# Minibinder mutations against phosphoglycerate mutase

The target was 2,3-diphosphoglycerate-dependent phosphoglycerate mutase from Eubacteriales.

Target sequence: MAMDIYLIRHGETDWNKMKRLQGVTDIPLNACGIELAEKTAEGLKDVPFDRIYTSPLIRAKKTAEIIRGDRPVELVVTDGLKEISFGEYEGLCHEPEHYTIPKPGFRKFFEDPEHFETPPGGESLAHLIKRTSSFVKSVINDPENDGKTFLMASHGAAIRGIMSGLLNLPIAQFWSGTVHKNCGVTCLHVENGQVTITFENRIYY

Starting binder sequence: MSELIEEMRELLEEIERLYREGLPKNYREINQKMRELYRLAEEADASEEILDLIFSLRYRLNYGEDISDELERLFRALQ

Co-folded model of the target and the binder:
Amino acid sequence: MAMDIYLIRHGETDWNKMKRLQGVTDIPLNACGIELAEKTAEGLKDVPFDRIYTSPLIRAKKTAEIIRGDRPVELVVTDGLKEISFGEYEGLCHEPEHYTIPKPGFRKFFEDPEHFETPPGGESLAHLIKRTSSFVKSVINDPENDGKTFLMASHGAAIRGIMSGLLNLPIAQFWSGTVHKNCGVTCLHVENGQVTITFENRIYY
Amino acid sequence: MSELIEEMRELLEEIERLYREGLPKNYREINQKMRELYRLAEEADASEEILDLIFSLRYRLNYGEDISDELERLFRALQ
Repeated sequence: MAMDIYLIRHGETDWNKMKRLQGVTDIPLNACGIELAEKTAEGLKDVPFDRIYTSPLIRAKKTAEIIRGDRPVELVVTDGLKEISFGEYEGLCHEPEHYTIPKPGFRKFFEDPEHFETPPGGESLAHLIKRTSSFVKSVINDPENDGKTFLMASHGAAIRGIMSGLLNLPIAQFWSGTVHKNCGVTCLHVENGQVTITFENRIYY
Repeated sequence: MSELIEEMRELLEEIERLYREGLPKNYREINQKMRELYRLAEEADASEEILDLIFSLRYRLNYGEDISDELERLFRALQ
């Protein structure tokens, strides 16, 4: 069984520009984010998507809608592609010079994900990995999907969760790559149950 | 100077070399070495200043920002 999966991180929002944790807070694309999504749609115009999946969060859904454009392709909303919830840390600045997140807070999210403490009201990395990768595995394991190409619009940590679960990475290696750029695209090839990375974090702008 | 501090300096030199050779090809190796650097810093009971510099270095690397100033500051802090 073979398929291609294009993972895209949503376009820019004002909270990306302000370095604020967004998680499940439903911030829309800003003008730059729409522009980047439009350039990305042009770059992907020749990719024959059979279905598009998206996070329910408007920044991802709008990105997916822009890439779909006039294509006669179903757009399916799923919580499986939703971003990690940062709980009480949402809206707080994570830039080092303007860092407002309470200790022991956020440092370990990047430095020591194995010991990152779930923010109050938030989602653990383990739960994120299970939720996101279980969704993508359900698409991979459906025999109706053999030979198809999919787009999946999601978020920075959620894409890492998908890759971590599909590639069986230990949680200590959650950040083995970089944070996806806004509208960054990773292409996965799945063949006979094996997942390989065709390219990672490609931009079209 | 402790053996852990010297090991941290050697690791930071390797991170700098990999960064100067170019990205994105070295991201995975740099990230692995950054995790090791953090663990050495915890084992050495490093100051909050050093831990904050390691965080800032990782943060800038993750967002594709220039890390030269963080490298210089961290080398100085590890003397």

All structures and binding outcomes here were computed, and no affinity measurement backs them.

## 1. Arg35Met, Leu51Thr, Phe55Leu

On binder helix 2, Arg35 hydrogen-bonded to the backbone of target Ala172. On helix 3, Leu51 grazed target Arg107, and Phe55 rested against target Pro96, Tyr99 and Arg107.

Predicted binding was weaker than for the starting design, which remained the running best. The mutant could not be placed reliably on the target. Losing the aromatic ring may have mattered, but the mutations could not be separated.

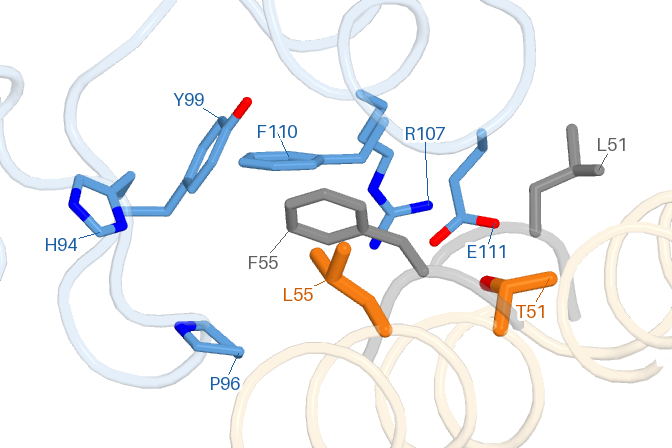
Phe55Leu and Leu51Thr near target Pro96, Tyr99 and Arg107, with old side chains gray, new ones orange and target residues blue. These views use one predicted model apiece and draw its polar contacts as dashes; the text follows the consensus of the predictions, so the two can differ.

## 2. Tyr38Glu, Leu51Ser

Tyr38, on helix 2, lay against target Glu111 and Asp112, while Leu51 only brushed target Arg107.

The pair was predicted to be neutral and was not kept. Glu38 still touched target Glu111, now bringing like charges together, and the Ser51 backbone hydrogen-bonded to target Arg107. Binder Glu48 and Arg58 lost salt bridges while Tyr27 and Phe55 packed more widely, so gains and losses may have cancelled.

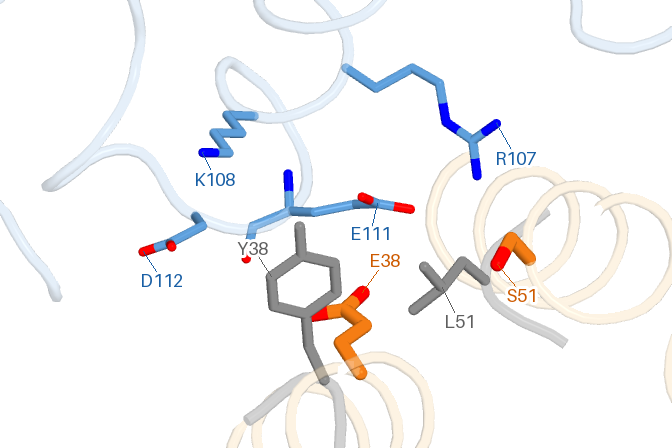
Tyr38Glu and Leu51Ser beside target Arg107, Glu111 and Asp112.

## 3. Asp52Glu, Asn62Asp

Both positions were on helix 3, where Asp52 formed a salt bridge with target Arg107 and Asn62 touched target Val179.

This mutant scored below the running best and had no dependable binding mode. A charge beside nonpolar valine may have been costly, though the longer acid at 52 could also have been responsible.

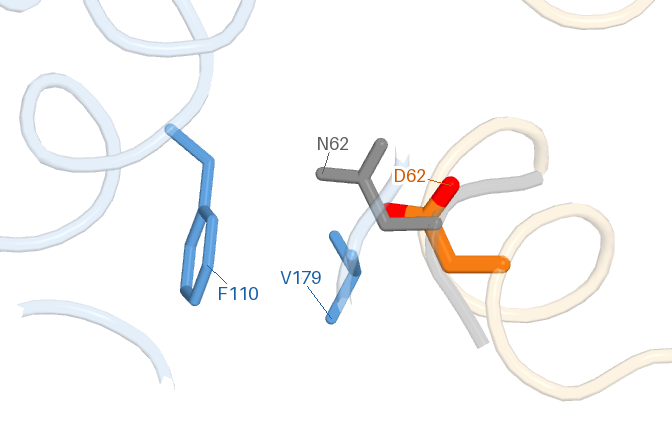
Asn62Asp near target Phe110 and Val179.

## 4. Arg35Leu, Glu42Gln, Phe55Leu

Arg35 bonded to the backbone of target Ala172, and Glu42, also on helix 2, sat near the like charge of target Asp112. Phe55 covered target Pro96, Tyr99 and Arg107.

The combination was predicted to be deleterious, and its placement was uncertain. Any relief of repulsion by Gln42 appeared insufficient. As in mutant 1, Arg35 and Phe55 were replaced together, so neither could be blamed alone.

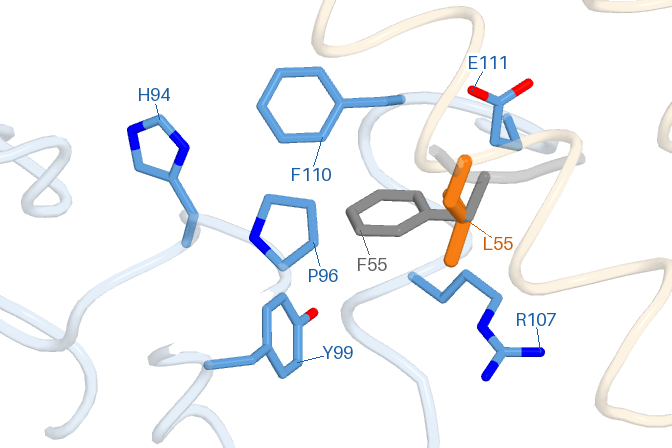
Phe55Leu among target Pro96, Tyr99, Arg107 and Phe110.

## 5. Asp52Tyr, Tyr59Trp, Tyr63Asn

Asp52 paired with target Arg107. Further along helix 3, Tyr59 lay across target His94, Glu95 and Pro96, and Tyr63 lightly touched target His94, Phe110 and Val179.

Predicted binding weakened, and no trustworthy complex emerged. Crowding by the larger rings or loss of the ring at 63 could have contributed.

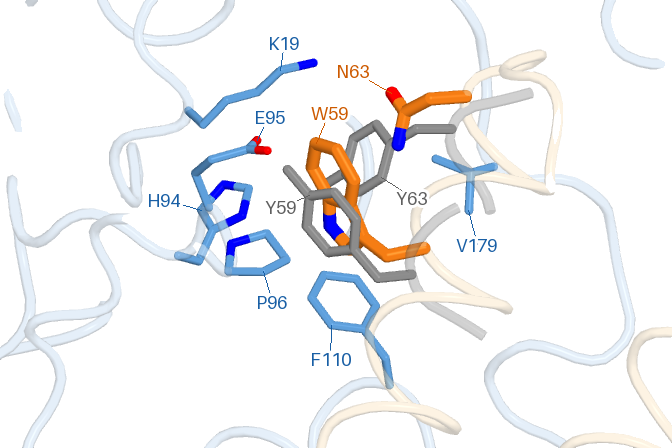
Tyr59Trp and Tyr63Asn near target His94, Glu95, Pro96 and Phe110.

## 6. Tyr27His, Arg28His, Met34His

On helix 2, Tyr27 leaned on target Thr178, Arg28 skimmed target Ser176 and Gly177, and Met34 just reached target Glu111.

The mutant scored about level with the running best and was set aside. His27 made no lasting contact, His28 grazed target Ser176, and His34 hydrogen-bonded to target Glu111. That bond may have offset the lost packing and the loss of binder Asn31's bond to the target Trp175 backbone.

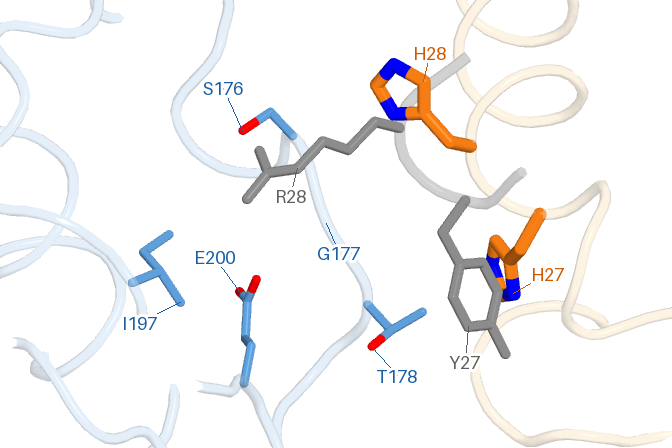
Tyr27His and Arg28His by target Ser176, Gly177 and Thr178.

## 7. Arg35Lys

This mutation replaced the arginine bonded to the backbone of target Ala172 with a shorter basic residue.

Predicted binding was essentially unchanged, and Arg35 stayed. Lys35 made only glancing contacts with target Glu111, Asp112, Glu114 and Ala172. The hydrogen bond thus seemed dispensable, at least while a positive charge remained near these acids.

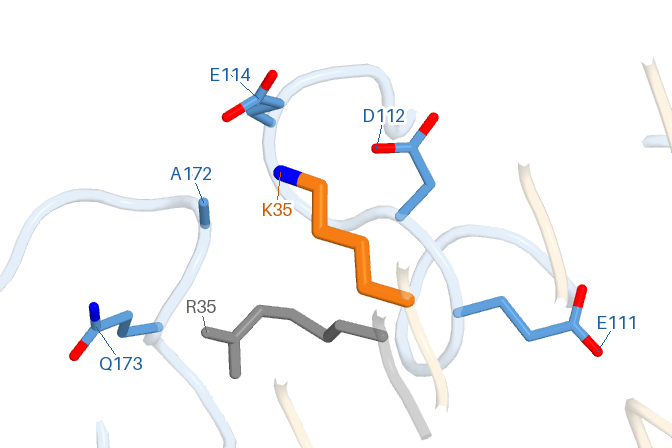
Arg35Lys near target Glu111, Asp112, Glu114 and Ala172.

## 8. Arg35Leu, Tyr38Ser, Glu65Pro

Arg35 reached the backbone of target Ala172, Tyr38 covered target Glu111 and Asp112, and Glu65, in a binder loop, formed a salt bridge with target Lys19.

Together the mutations were predicted to be deleterious, leaving the binder's position unresolved. None of the replacements could reproduce the original side-chain chemistry, and proline also restricts the backbone, so several causes were plausible.

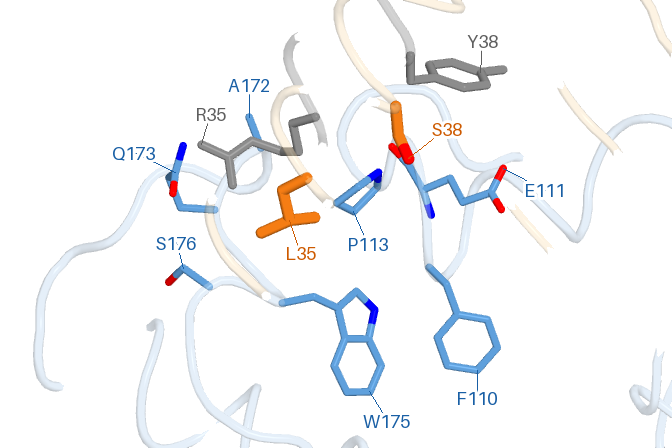
Arg35Leu and Tyr38Ser near target Glu111, Ala172 and Trp175.

## 9. Tyr27Phe, Asp52Asn, Asn62Thr

Tyr27 contacted target Thr178, Asp52 was salt-bridged to target Arg107, and Asn62 sat against target Val179.

Predicted binding was far stronger, and this mutant became the running best. Phe27 spread over target Ser176, Gly177 and Thr178, and Asn52 held target Arg107 through a hydrogen bond. Thr62 nestled against target Phe110 and Trp175 and made a backbone-to-backbone hydrogen bond with target Val179. Binder Tyr59 and Tyr63 also packed against target Phe110.

Threonine's methyl group plausibly suited this nonpolar patch, and better packing may have outweighed the salt bridges lost by binder Asp52, Glu48 and Arg58. No single mutation could be credited.

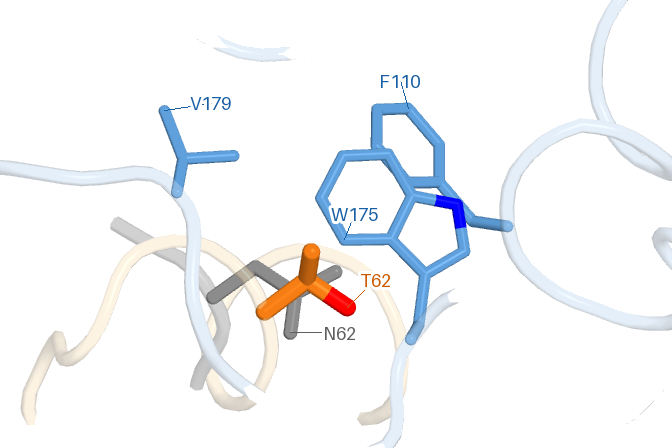
Asn62Thr beside target Phe110, Trp175 and Val179.

## 10. Leu51Glu

In the new running best, Leu51 made only marginal contact with target Arg107 and Glu111.

The mutation was predicted to be beneficial and was carried forward. The Glu51 backbone hydrogen-bonded to target Arg107, and binder Phe55 gained packing on target Phe110. An acid near arginine may have helped, but no salt bridge appeared, and Ser51 had made a similar backbone bond in a neutral mutant. The contacts explained the gain only partly.

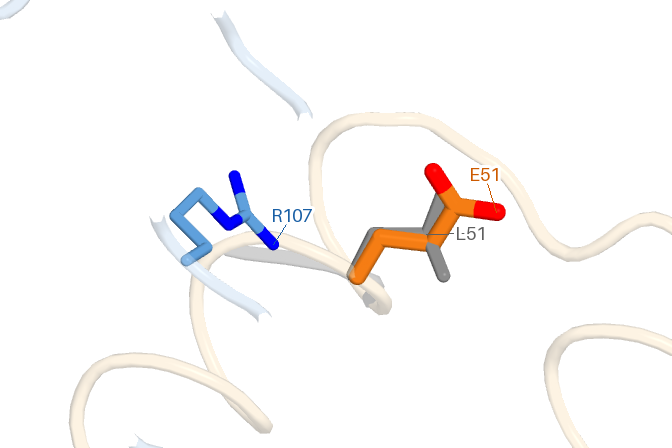
Leu51Glu next to target Arg107.

## 11. Glu51Asp, Tyr63Phe

Glu51 bonded through its backbone to target Arg107, and Tyr63 now rested on target His94, Phe110 and Val179.

The pair scored much like the running best and was not adopted. Both replacements kept those contacts, suggesting that neither the acid's length nor the tyrosine hydroxyl was critical. Binder Asn31 switched its hydrogen bonding from target Trp175 to Ala172 and Gln173.

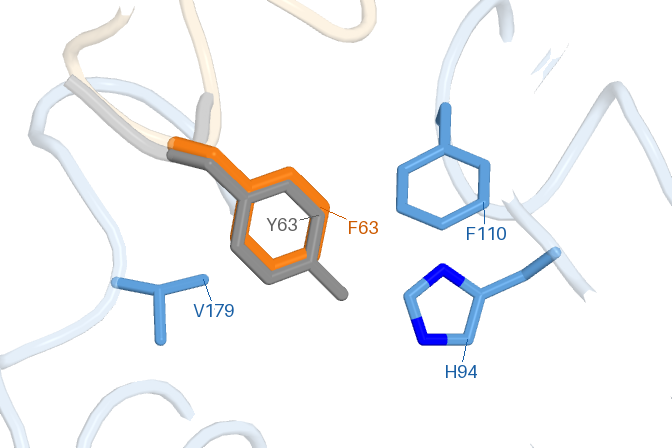
Tyr63Phe with target His94, Phe110 and Val179.

## 12. Ile54Tyr, Ser56Gly

On helix 3, Ile54 scarcely reached target Glu111, and Ser56 sat against target Pro96.

This mutant scored above the running best and replaced it. Tyr54 packed against target Glu111, Gly56 only brushed target Pro96, and binder Phe55 lost a backbone hydrogen bond to target Glu111. The ring may have added useful surface, or glycine may have made room, but neither was tested alone.

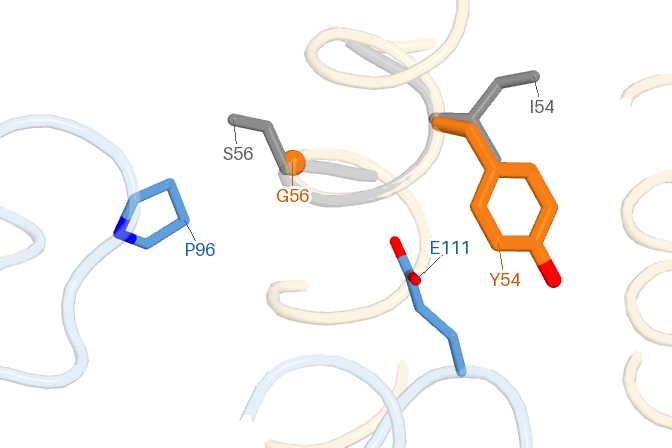
Ser56Gly and Ile54Tyr by target Pro96 and Glu111.

## 13. Tyr59Glu

Tyr59 hydrogen-bonded to target His94 and packed against target His94, Glu95, Pro96 and Phe110.

Predicted binding was far weaker, with no reliable bound arrangement. Glutamate probably could not replace the ring's packing and may have been repelled by target Glu95. Tryptophan had also appeared here in a lower-scoring mutant, hinting that the fit mattered as well as aromaticity.

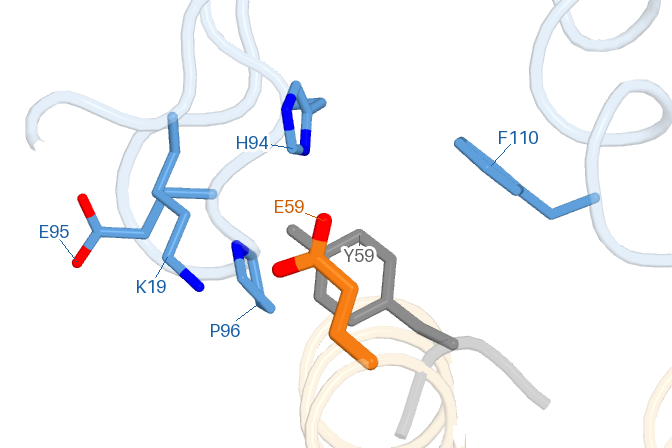
Tyr59Glu near target His94, Glu95, Pro96 and Phe110.

## 14. Phe55Ile

By now Phe55 contacted target Pro96, Tyr99, Arg107, Phe110 and Glu111.

The mutation was predicted to be strongly deleterious, and the complex could not be modelled with confidence. A smaller, branched side chain probably could not span this site as the flat ring did. Both Phe55Leu mutants were consistent with that reading.

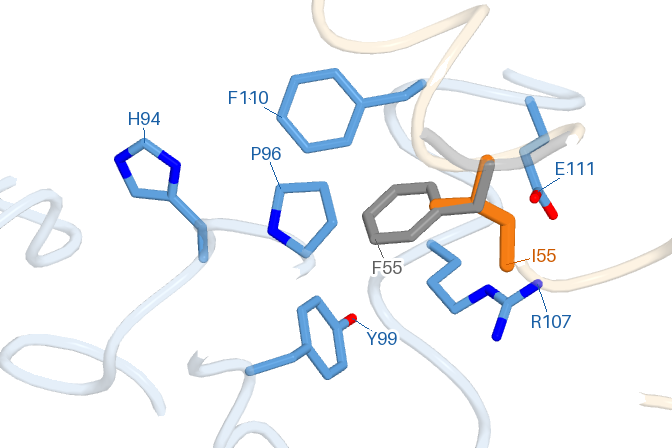
Phe55Ile, laid onto the earlier design's pose, among target Pro96, Tyr99, Arg107, Phe110 and Glu111.

## 15. Arg39Ala

Arg39, on helix 2, formed a salt bridge with target Asp112.

The mutation was predicted to be neutral and was not kept. Ala39 had no persistent target contact, so the salt bridge apparently added little, as is common for solvent-exposed ion pairs.

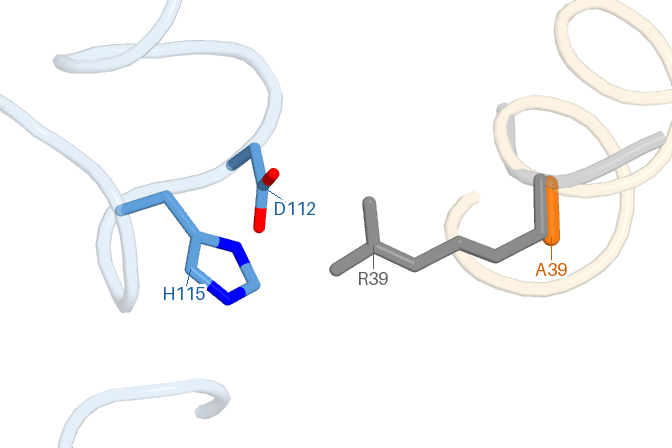
Arg39Ala near target Asp112 and His115.

## Overall best design

Mutant 12 was the overall best, with predicted binding far stronger than at the start and a confidently modelled interface. It carried Tyr27Phe, Leu51Glu, Asp52Asn, Ile54Tyr, Ser56Gly and Asn62Thr.

Final binder sequence: MSELIEEMRELLEEIERLYREGLPKNFREINQKMRELYRLAEEADASEEIENLYFGLRYRLTYGEDISDELERLFRALQ

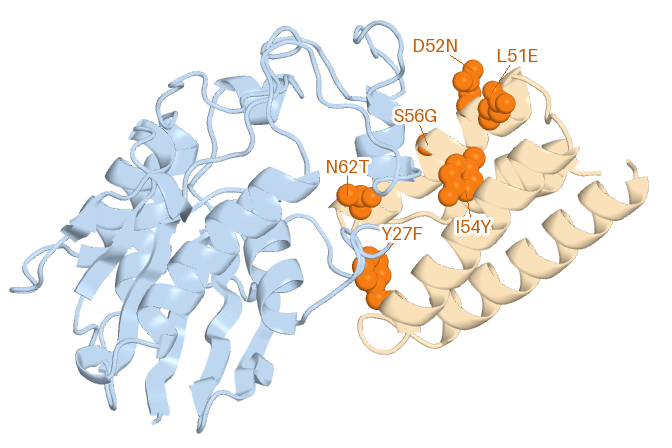
The whole final complex, with the target pale blue, the binder pale orange and side chains that differ from the start as orange spheres.

## What the target wanted from a binder

The predictions favored aromatic packing from binder helix 3 around target Pro96 and Phe110. Phe55 and Tyr59 had the clearest support, since replacing either alone was very costly. Position 63 accepted tyrosine or phenylalanine, and an acid at 51, near target Arg107, was preferred to leucine.

Other favored features were tested only in groups: Phe27 on target residues 176–178, Asn52 bonding to target Arg107, small uncharged Thr62 against target Phe110 and Trp175, and Tyr54 on target Glu111 together with Gly56. Several salt bridges appeared expendable.

The predictions argued against an aliphatic residue at 55 or an acid at 59. Less certainly, they also disfavored nonpolar residues at 35, larger residues at 52 and a negative charge at 62.